A tyrosine on a surface helix, with a ring for packing and a hydroxyl for hydrogen bonding, marked the site examined here. The target was a short chain dehydrogenase-like proteobacteria domain-containing protein from Erythrobacter, possibly a single domain of it, and the binder was a helical minibinder of 66 residues. Binding was never measured, and all structures and outcomes were computational predictions.

Target sequence: MTLAQYHVSDLPEGPLQASAVFFAGHLDAVREAMGKGDLVIVLPPAGPDHTDWRQSLARDLARDAAPTRVNVIGAGDETQCRALIGYLAGAKGVTGHYAQTHD

Starting binder sequence: NKSRSERLEEFFEQIYNMHEENGGDPDDFLEYLEDVLEEAKDEEERRAIKRILKKYAEIFERRRNQ

Predicted structure:
């Protein structure tokens, strides 16, 4: 069973600007993807000043999508990102989480 | 400067915490780690993942005996 992935390649460095761009540019496509099944959203690497909006995003999307699972990843390390996506694919009931990969 | 092994341990601890928060079955987490071990890219990574797998297997065994 494969987990659908929505990749965001570019966001502004500031957390206010990044969240604004995400909601304006990506939210509709993400909601369409959620309608097709469980989803992981892969966002670009970001510092700790992005954690609050990314955690809130994951929780809000998961509530909106239930019982469909939605989780968010910060894509800092390719190997860790692949391992985390692999975990989420098999982890029934795991939803609304934001997890970072670093290095 | 963290070693490659230390970074992997921190990463899998994050996944472990997520698994526990959601009431995940210990056997499912160990099976996941075995799958990761099988796909390890080199011997250094294999050794680190084997150690991590042993760590969590011992944690779960201790909990069963309580």
């Amino acid at each position: 069973m494969t987990l659908a992935q929505y990749h965001v390649s570019d966001l502004p460095e500031g957390p206010l600007q990044a969240s604004a761009v995400f909601f304006a540019g990506h939210l509709d496509a993400v909601r369409e993807a959620m309608g097709k099944g469980d989803l992981v959203i892969v966002l670009p690497p970001a510092g700790p000043d992005h954690t609050d909006w990314r955690q809130s995003l994951a929780r809000d999307l998961a509530r909106d999508a239930a019982p469909t699972r939605v989780n968010v990843i910060g894509a800092g390390d390719e190997t860790q990102c692949r391992a985390l996506i692999g975990y989420l694919a098999g982890a029934k009931g795991v939803t609304g989480h934001y997890a970072q990969t670093h290095d | 400067n963290k070693s490659r092994s230390e970074r992997l341990e921190e990463f899998f601890e994050q996944i472990y915490n997520m698994h526990e928060e959601n009431g995940g079955d210990p056997d499912d987490f160990l099976e996941y780690l075995e799958d990761v071990l099988e796909e390890a890219k080199d011997e250094e990574e294999r050794r680190a993942i084997k150690r991590i797998l042993k760590k969590y297997a011992e944690i779960f065994e201790r909990r069963r005996n309580q």

In the starting model, binder I15, M18 and H19 from helix 1 and Y32 from helix 2 gathered around that tyrosine, target Y87. Helix 1 also touched Q80, A83 and L84 on the same target helix, and the target strand bearing H97, A99 and Q100. All substitutions were made in the binder, and each candidate was compared with its parent, the best design up to that point.

The first candidate combined Q14R and I15W. Q14 had rested on target A99 and hydrogen-bonded to the backbone of Q100, while I15 had lain against target L84 and Y87. The pair was predicted to be very harmful. No reliable binding arrangement emerged, possibly because the larger side chains could not fit between helix 1 and the target, although their effects could not be separated.

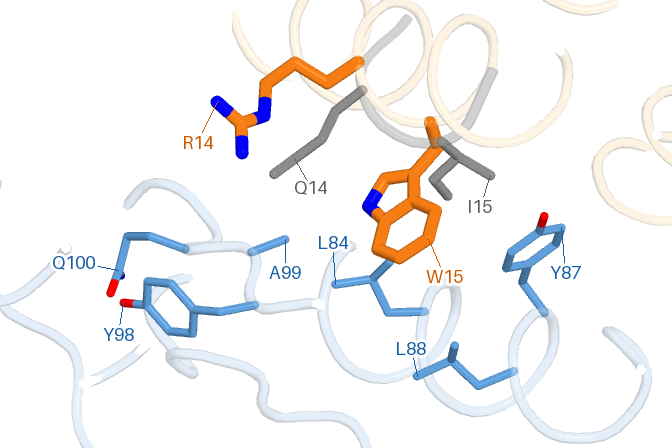
Q14R and I15W near target L84, Y87, A99 and Q100, with old side chains in gray, new ones in orange and target residues in blue. Each close-up shows one of several predicted models, with close polar atoms joined by dashes; the discussion ignores those that don't recur across predictions.

R7Y and F11K altered the early turns of helix 1, where R7 had touched target D103 and F11 had covered target Q80, A83 and L84. This candidate scored far below the parent and could not be placed with confidence. Burying a charged lysine on a largely nonpolar patch was a plausible cost, though losing the arginine may also have mattered.

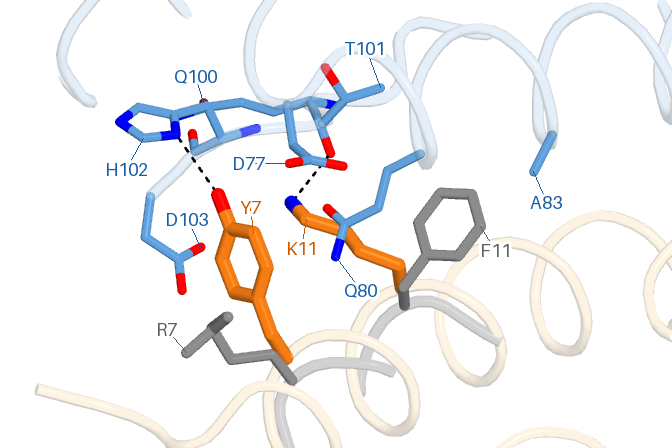
R7Y and F11K beside target Q80, A83, T101 and D103.

Q14Y replaced the glutamine that met target A99 and Q100, and H19V replaced a histidine that both leaned on target Y87 and hydrogen-bonded to it. The calculation strongly disfavored the combination, leaving the binder's position uncertain. Valine could not supply the histidine's hydrogen bond, and a rigid tyrosine may have fitted poorly against the strand.

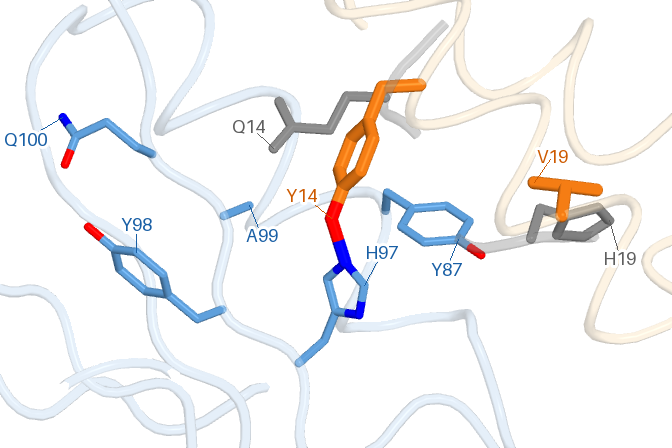
Q14Y and H19V with target Y87, H97, A99 and Q100.

Next, H19F changed the same partner of target Y87, while K41T changed a loop residue that had only grazed target T79. The candidate was predicted to bind much more weakly. F19 scarcely reached Y87, T41 had no stable target contact, and binder M18 lost target V94, although F11 gained target T101. As with H19V, the result suggested a need for the histidine's polar ring, but neither substitution was tested alone.

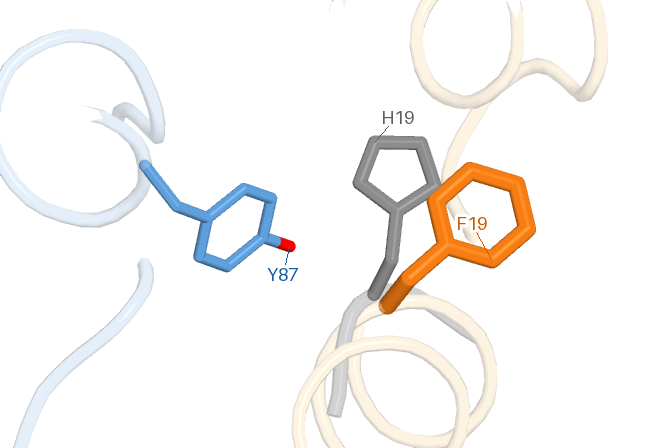
H19F next to target Y87.

E9D shortened an acidic side chain on helix 1 that had no lasting contact with the target. It was predicted to be harmless but offered no gain, so the parent was kept. D9 also stayed clear of the target, and the retained charge probably left little to distinguish the two.

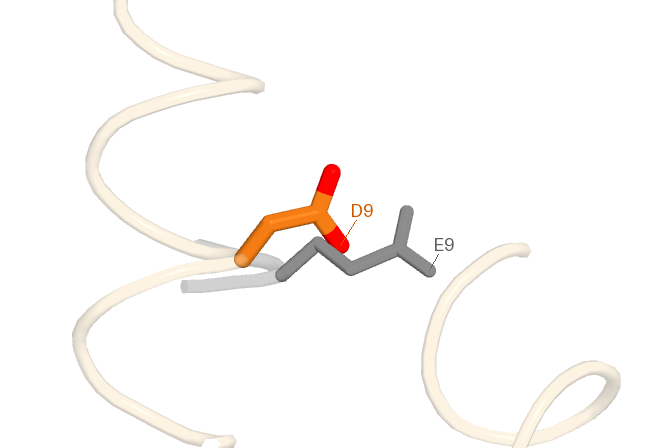
E9D on the binder, with no target residue close enough to be drawn.

F11V and I15K changed neighboring turns of helix 1 that together had covered target Q80, A83, L84 and Y87. The candidate scored far below the parent, and no dependable complex was obtained. A shorter side chain at 11 and a charge at 15 probably disrupted the hydrophobic face presented to the target helix.

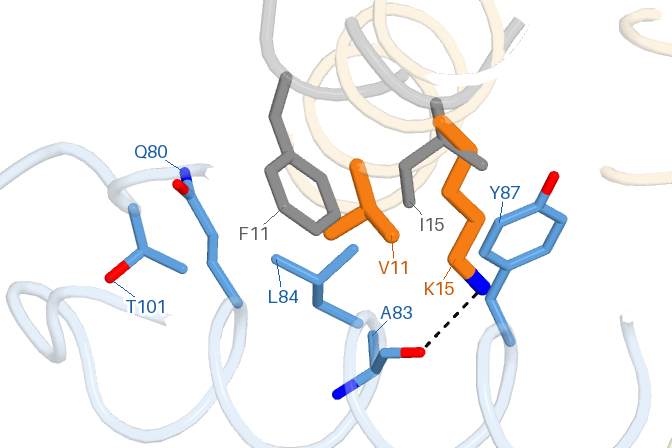
F11V and I15K facing target Q80, A83, L84 and Y87.

I15V trimmed one carbon from the side chain lying on target L84 and Y87, and E61A removed a helix 3 glutamate with no persistent target contact. Together they were predicted to be helpful, and the candidate became the parent. V15 kept Y87 but no longer reached L84, while binder R7 gained a hydrogen bond to the backbone of target D103. Valine may have let helix 1 settle differently, or alanine may have stabilized helix 3; the credit could not be assigned.

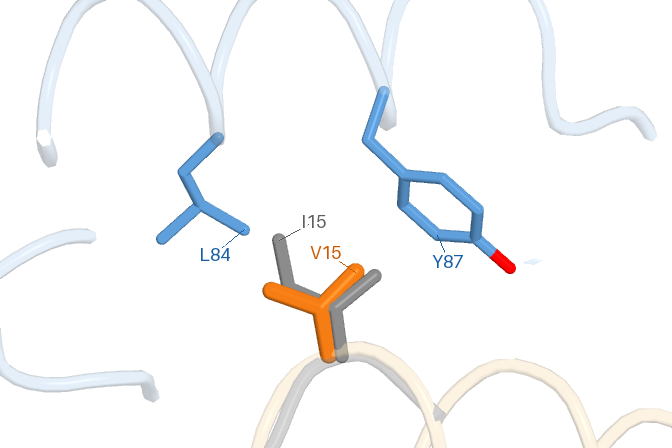
I15V beside target L84 and Y87.

E21K reversed a charge at the fringe of target H97, and Y32F removed the hydroxyl from a residue that had touched target Y87 and hydrogen-bonded to the backbone of A83. Weaker binding was predicted. F32 lay against A83 and Y87 without that bond, binder F11 lost A83, and binder M18 lost Y87. New contacts joined binder R7 to target H102 and binder Q14 to target Q100, and binder K41 formed a salt bridge with target D77. These evidently did not compensate, perhaps because the hydroxyl had helped position the binder, though E21K could have contributed.

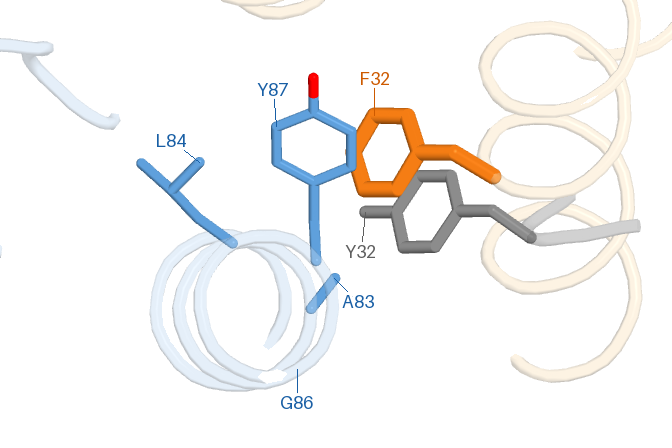
Y32F near target A83, L84, G86 and Y87.

F11M exchanged the ring over target Q80, A83 and L84 for a flexible nonpolar chain. It scored about level with the parent and was not retained. M11 held Q80 and A83 but not L84, and binder R7 traded its hydrogen bond to target D103 for contact with target H102. Hydrophobic bulk therefore seemed sufficient at position 11, even without a ring.

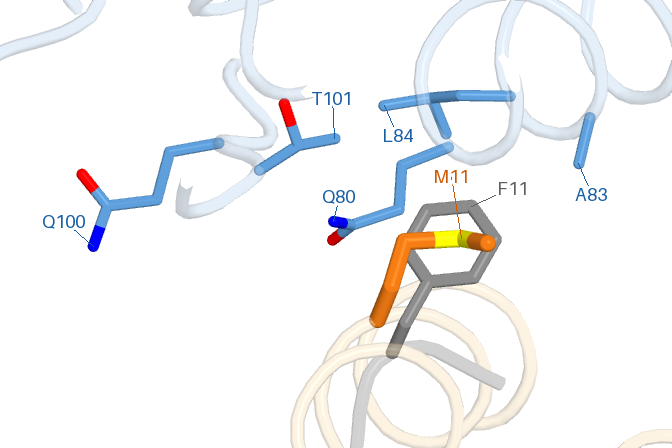
F11M against target Q80, A83 and L84.

N17D on helix 1 and A40L in a loop changed two residues that had no regular contact with the target. The calculation favored the pair, and both were carried forward. D17 remained off the interface, and L40 merely brushed target T79, so the contacts did not readily explain the gain.

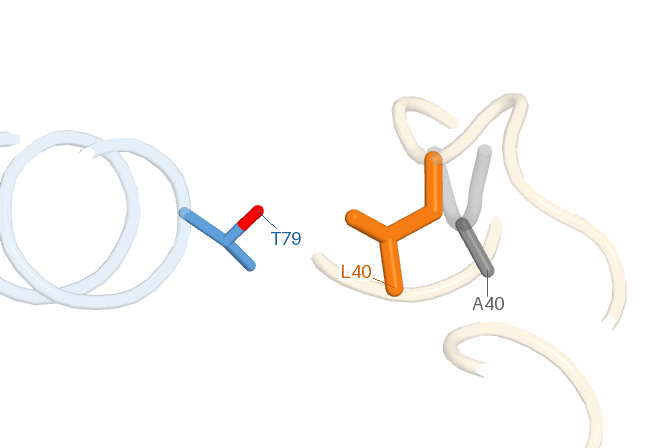
A40L near target T79.

Q14M replaced a glutamine that, in this parent, hydrogen-bonded to the backbone of target Q100. The candidate was predicted to bind more tightly and became the new parent. M14 gave up the hydrogen bond and settled against target A99. A flexible, uncharged chain probably suited the alanine's methyl group while avoiding the cost of stripping water from an amide. The arginine and tyrosine tried earlier were both bulkier and more polar than methionine.

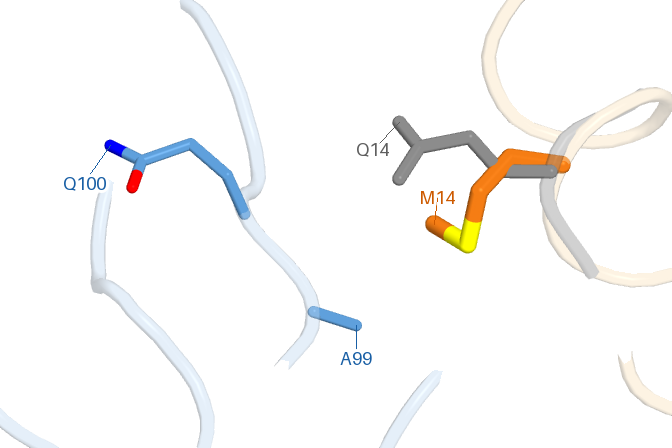
Q14M beside target A99 and Q100.

On helix 2, Y32D replaced the tyrosine that engaged target Y87 and the A83 backbone, and V36I enlarged a residue just within reach of A83. The substitutions were predicted to be very harmful, and the binder found no convincing placement. Aspartate lacked the ring and the reach of tyrosine, and its charge would probably be unwelcome near a backbone carbonyl. Crowding by I36 was also possible.

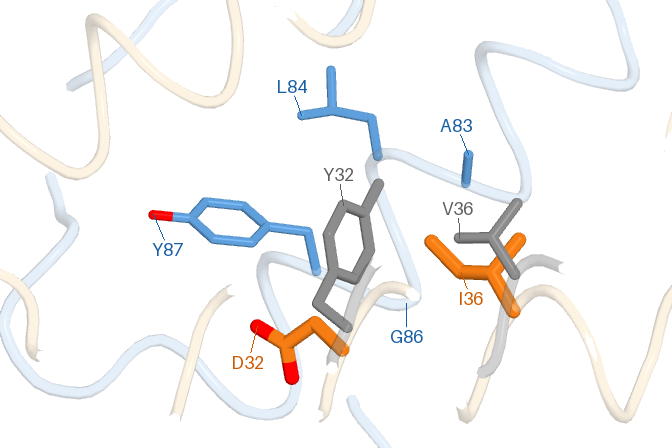
Y32D and V36I with target A83, L84, G86 and Y87.

M18L changed the residue nestled among target Y87, V94 and H97, while K54A changed a helix 3 lysine without steady target contacts. The calculation neither favored nor disfavored the candidate, and the parent stayed. L18 kept the same partners, although binder N22 lost its hydrogen bond to H97. This patch appeared to accept either nonpolar side chain.

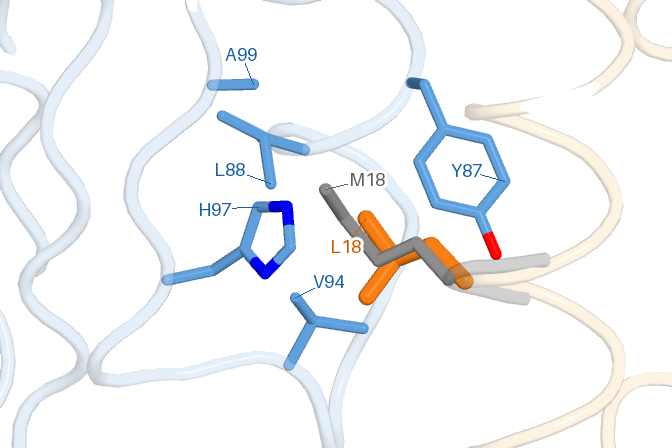
M18L among target Y87, V94 and H97.

V15F put an aromatic ring in place of the valine resting on target Y87. Binding was predicted to be much weaker, and no trustworthy complex was modelled. This single substitution pointed to limited room at position 15, consistent with the earlier candidate containing tryptophan and with the acceptance of valine and isoleucine.

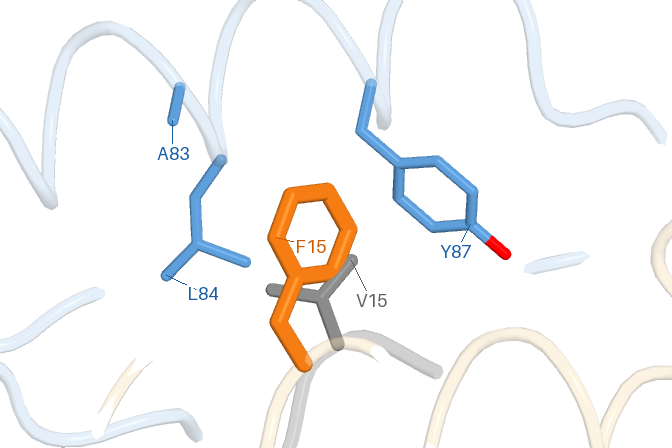
V15F facing target A83, L84 and Y87.

V36Y was paired with E45I. V36 had lightly touched target A83, while E45, on helix 3, had lain against target T79 and hydrogen-bonded to it, close to the like charge of target D77. The candidate scored far below the parent. Y36 pressed on A83, binder F12 lost its own contact with A83, and I45 made no stable target contact. The tyrosine may have displaced F12, and losing T79 may have outweighed any relief of charge repulsion.

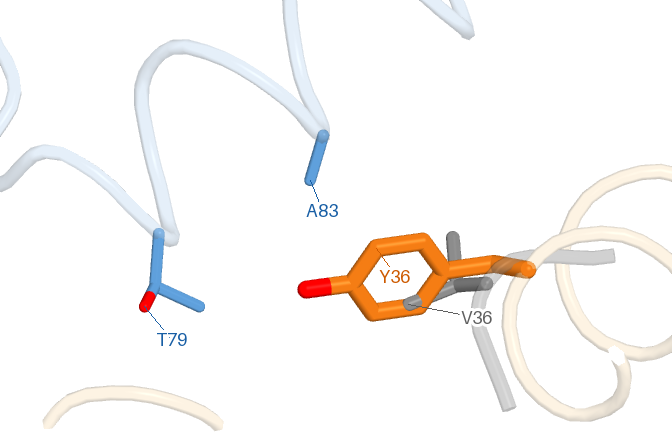
V36Y near target T79 and A83.

E13W introduced a large aromatic group at a helix 1 position that had not steadily touched the target. It was disfavored by the calculation. W13 found no lasting partner either, so the contacts left the result unexplained; the loss of a soluble, helix-favoring glutamate was one possible cause.

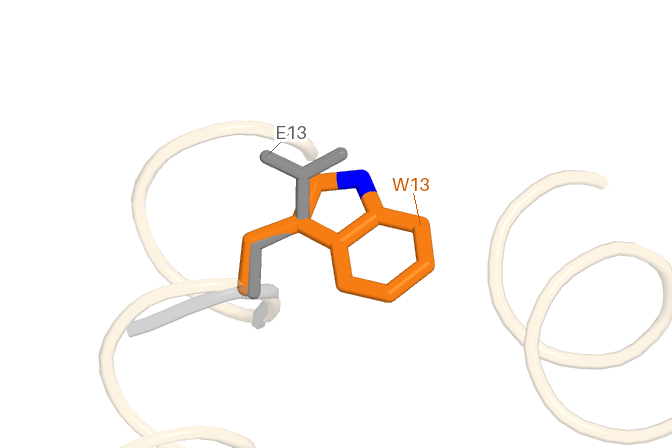
E13W on the binder, with no target residue near enough to be shown.

S3T, at a loop position without stable target contacts, was combined with M18L, at the methionine touching target Y87, V94 and H97. The pair was predicted to be harmless, with no advantage over the parent, and was not adopted. L18 again preserved the packing while binder N22 lost its hydrogen bond to H97, suggesting that this bond was dispensable when leucine was present.

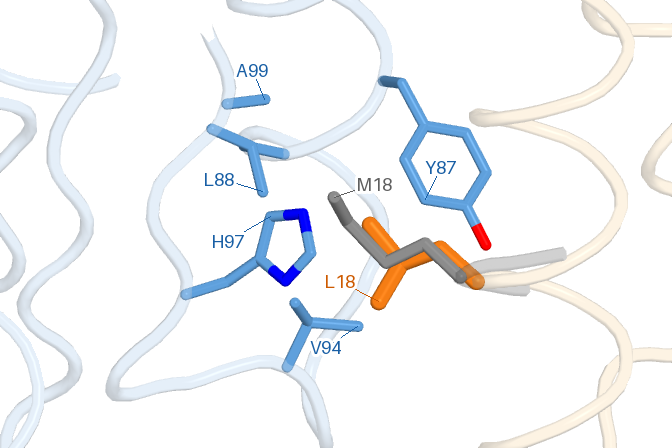
M18L with target Y87, L88, V94, H97 and A99.

F12D and Y32V removed two aromatic rings: F12 had rested on target A83, and Y32 had bonded to the A83 backbone while touching target Y87. The calculation strongly disfavored this candidate and gave no reliable bound structure. Lost packing, a lost hydrogen bond and a new charge beside a nonpolar surface could each have contributed.

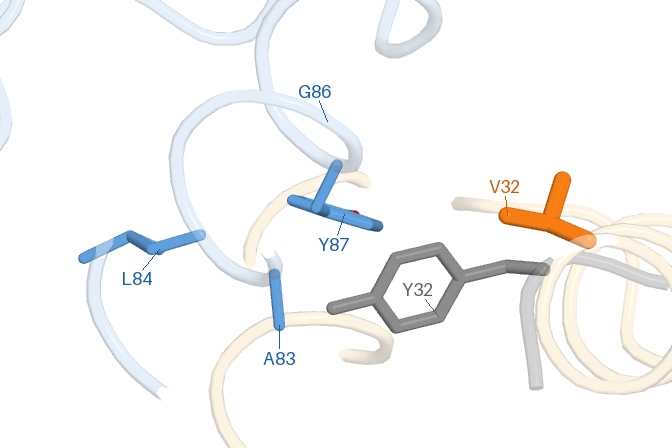
Y32V, with the variant laid onto the parent's pose, near target A83, L84, G86 and Y87.

The best design overall was the one produced by Q14M, which also carried I15V, N17D, A40L and E61A. It scored far above the starting design, and its interface was predicted with confidence.

Final binder sequence: NKSRSERLEEFFEMVYDMHEENGGDPDDFLEYLEDVLEELKDEEERRAIKRILKKYAEIFARRRNQ

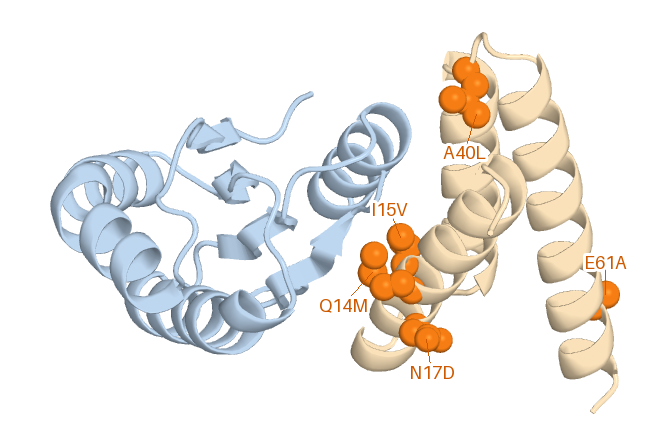
The whole final complex, with the target in pale blue, the binder in pale orange and side chains that differ from the start as orange spheres.

Taken together, the predictions favored a closely fitted nonpolar face on binder helix 1. This meant phenylalanine or methionine at 11 over target Q80 and A83, methionine at 14 against target A99, a compact aliphatic residue such as valine at 15 beside target Y87, and methionine or leucine at 18 among target Y87, V94 and H97. F12 added cover for target A83. Around this face, the favored designs kept side chains able both to pack and to hydrogen-bond: H19 with target Y87, Y32 with the target A83 backbone, E45 with target T79 and R7 with target D103. Support for these four and for F12 was less direct, since each was changed only alongside another residue.

The predictions disfavored an aromatic ring at binder position 15 and, less severely, tryptophan at 13. They also disfavored paired substitutions that placed a charge at 11, 12, 14, 15 or 32, enlarged position 36, or removed the polar groups of H19 or Y32. Side chains sized to the space around target A83 and Y87 were preferred over added bulk.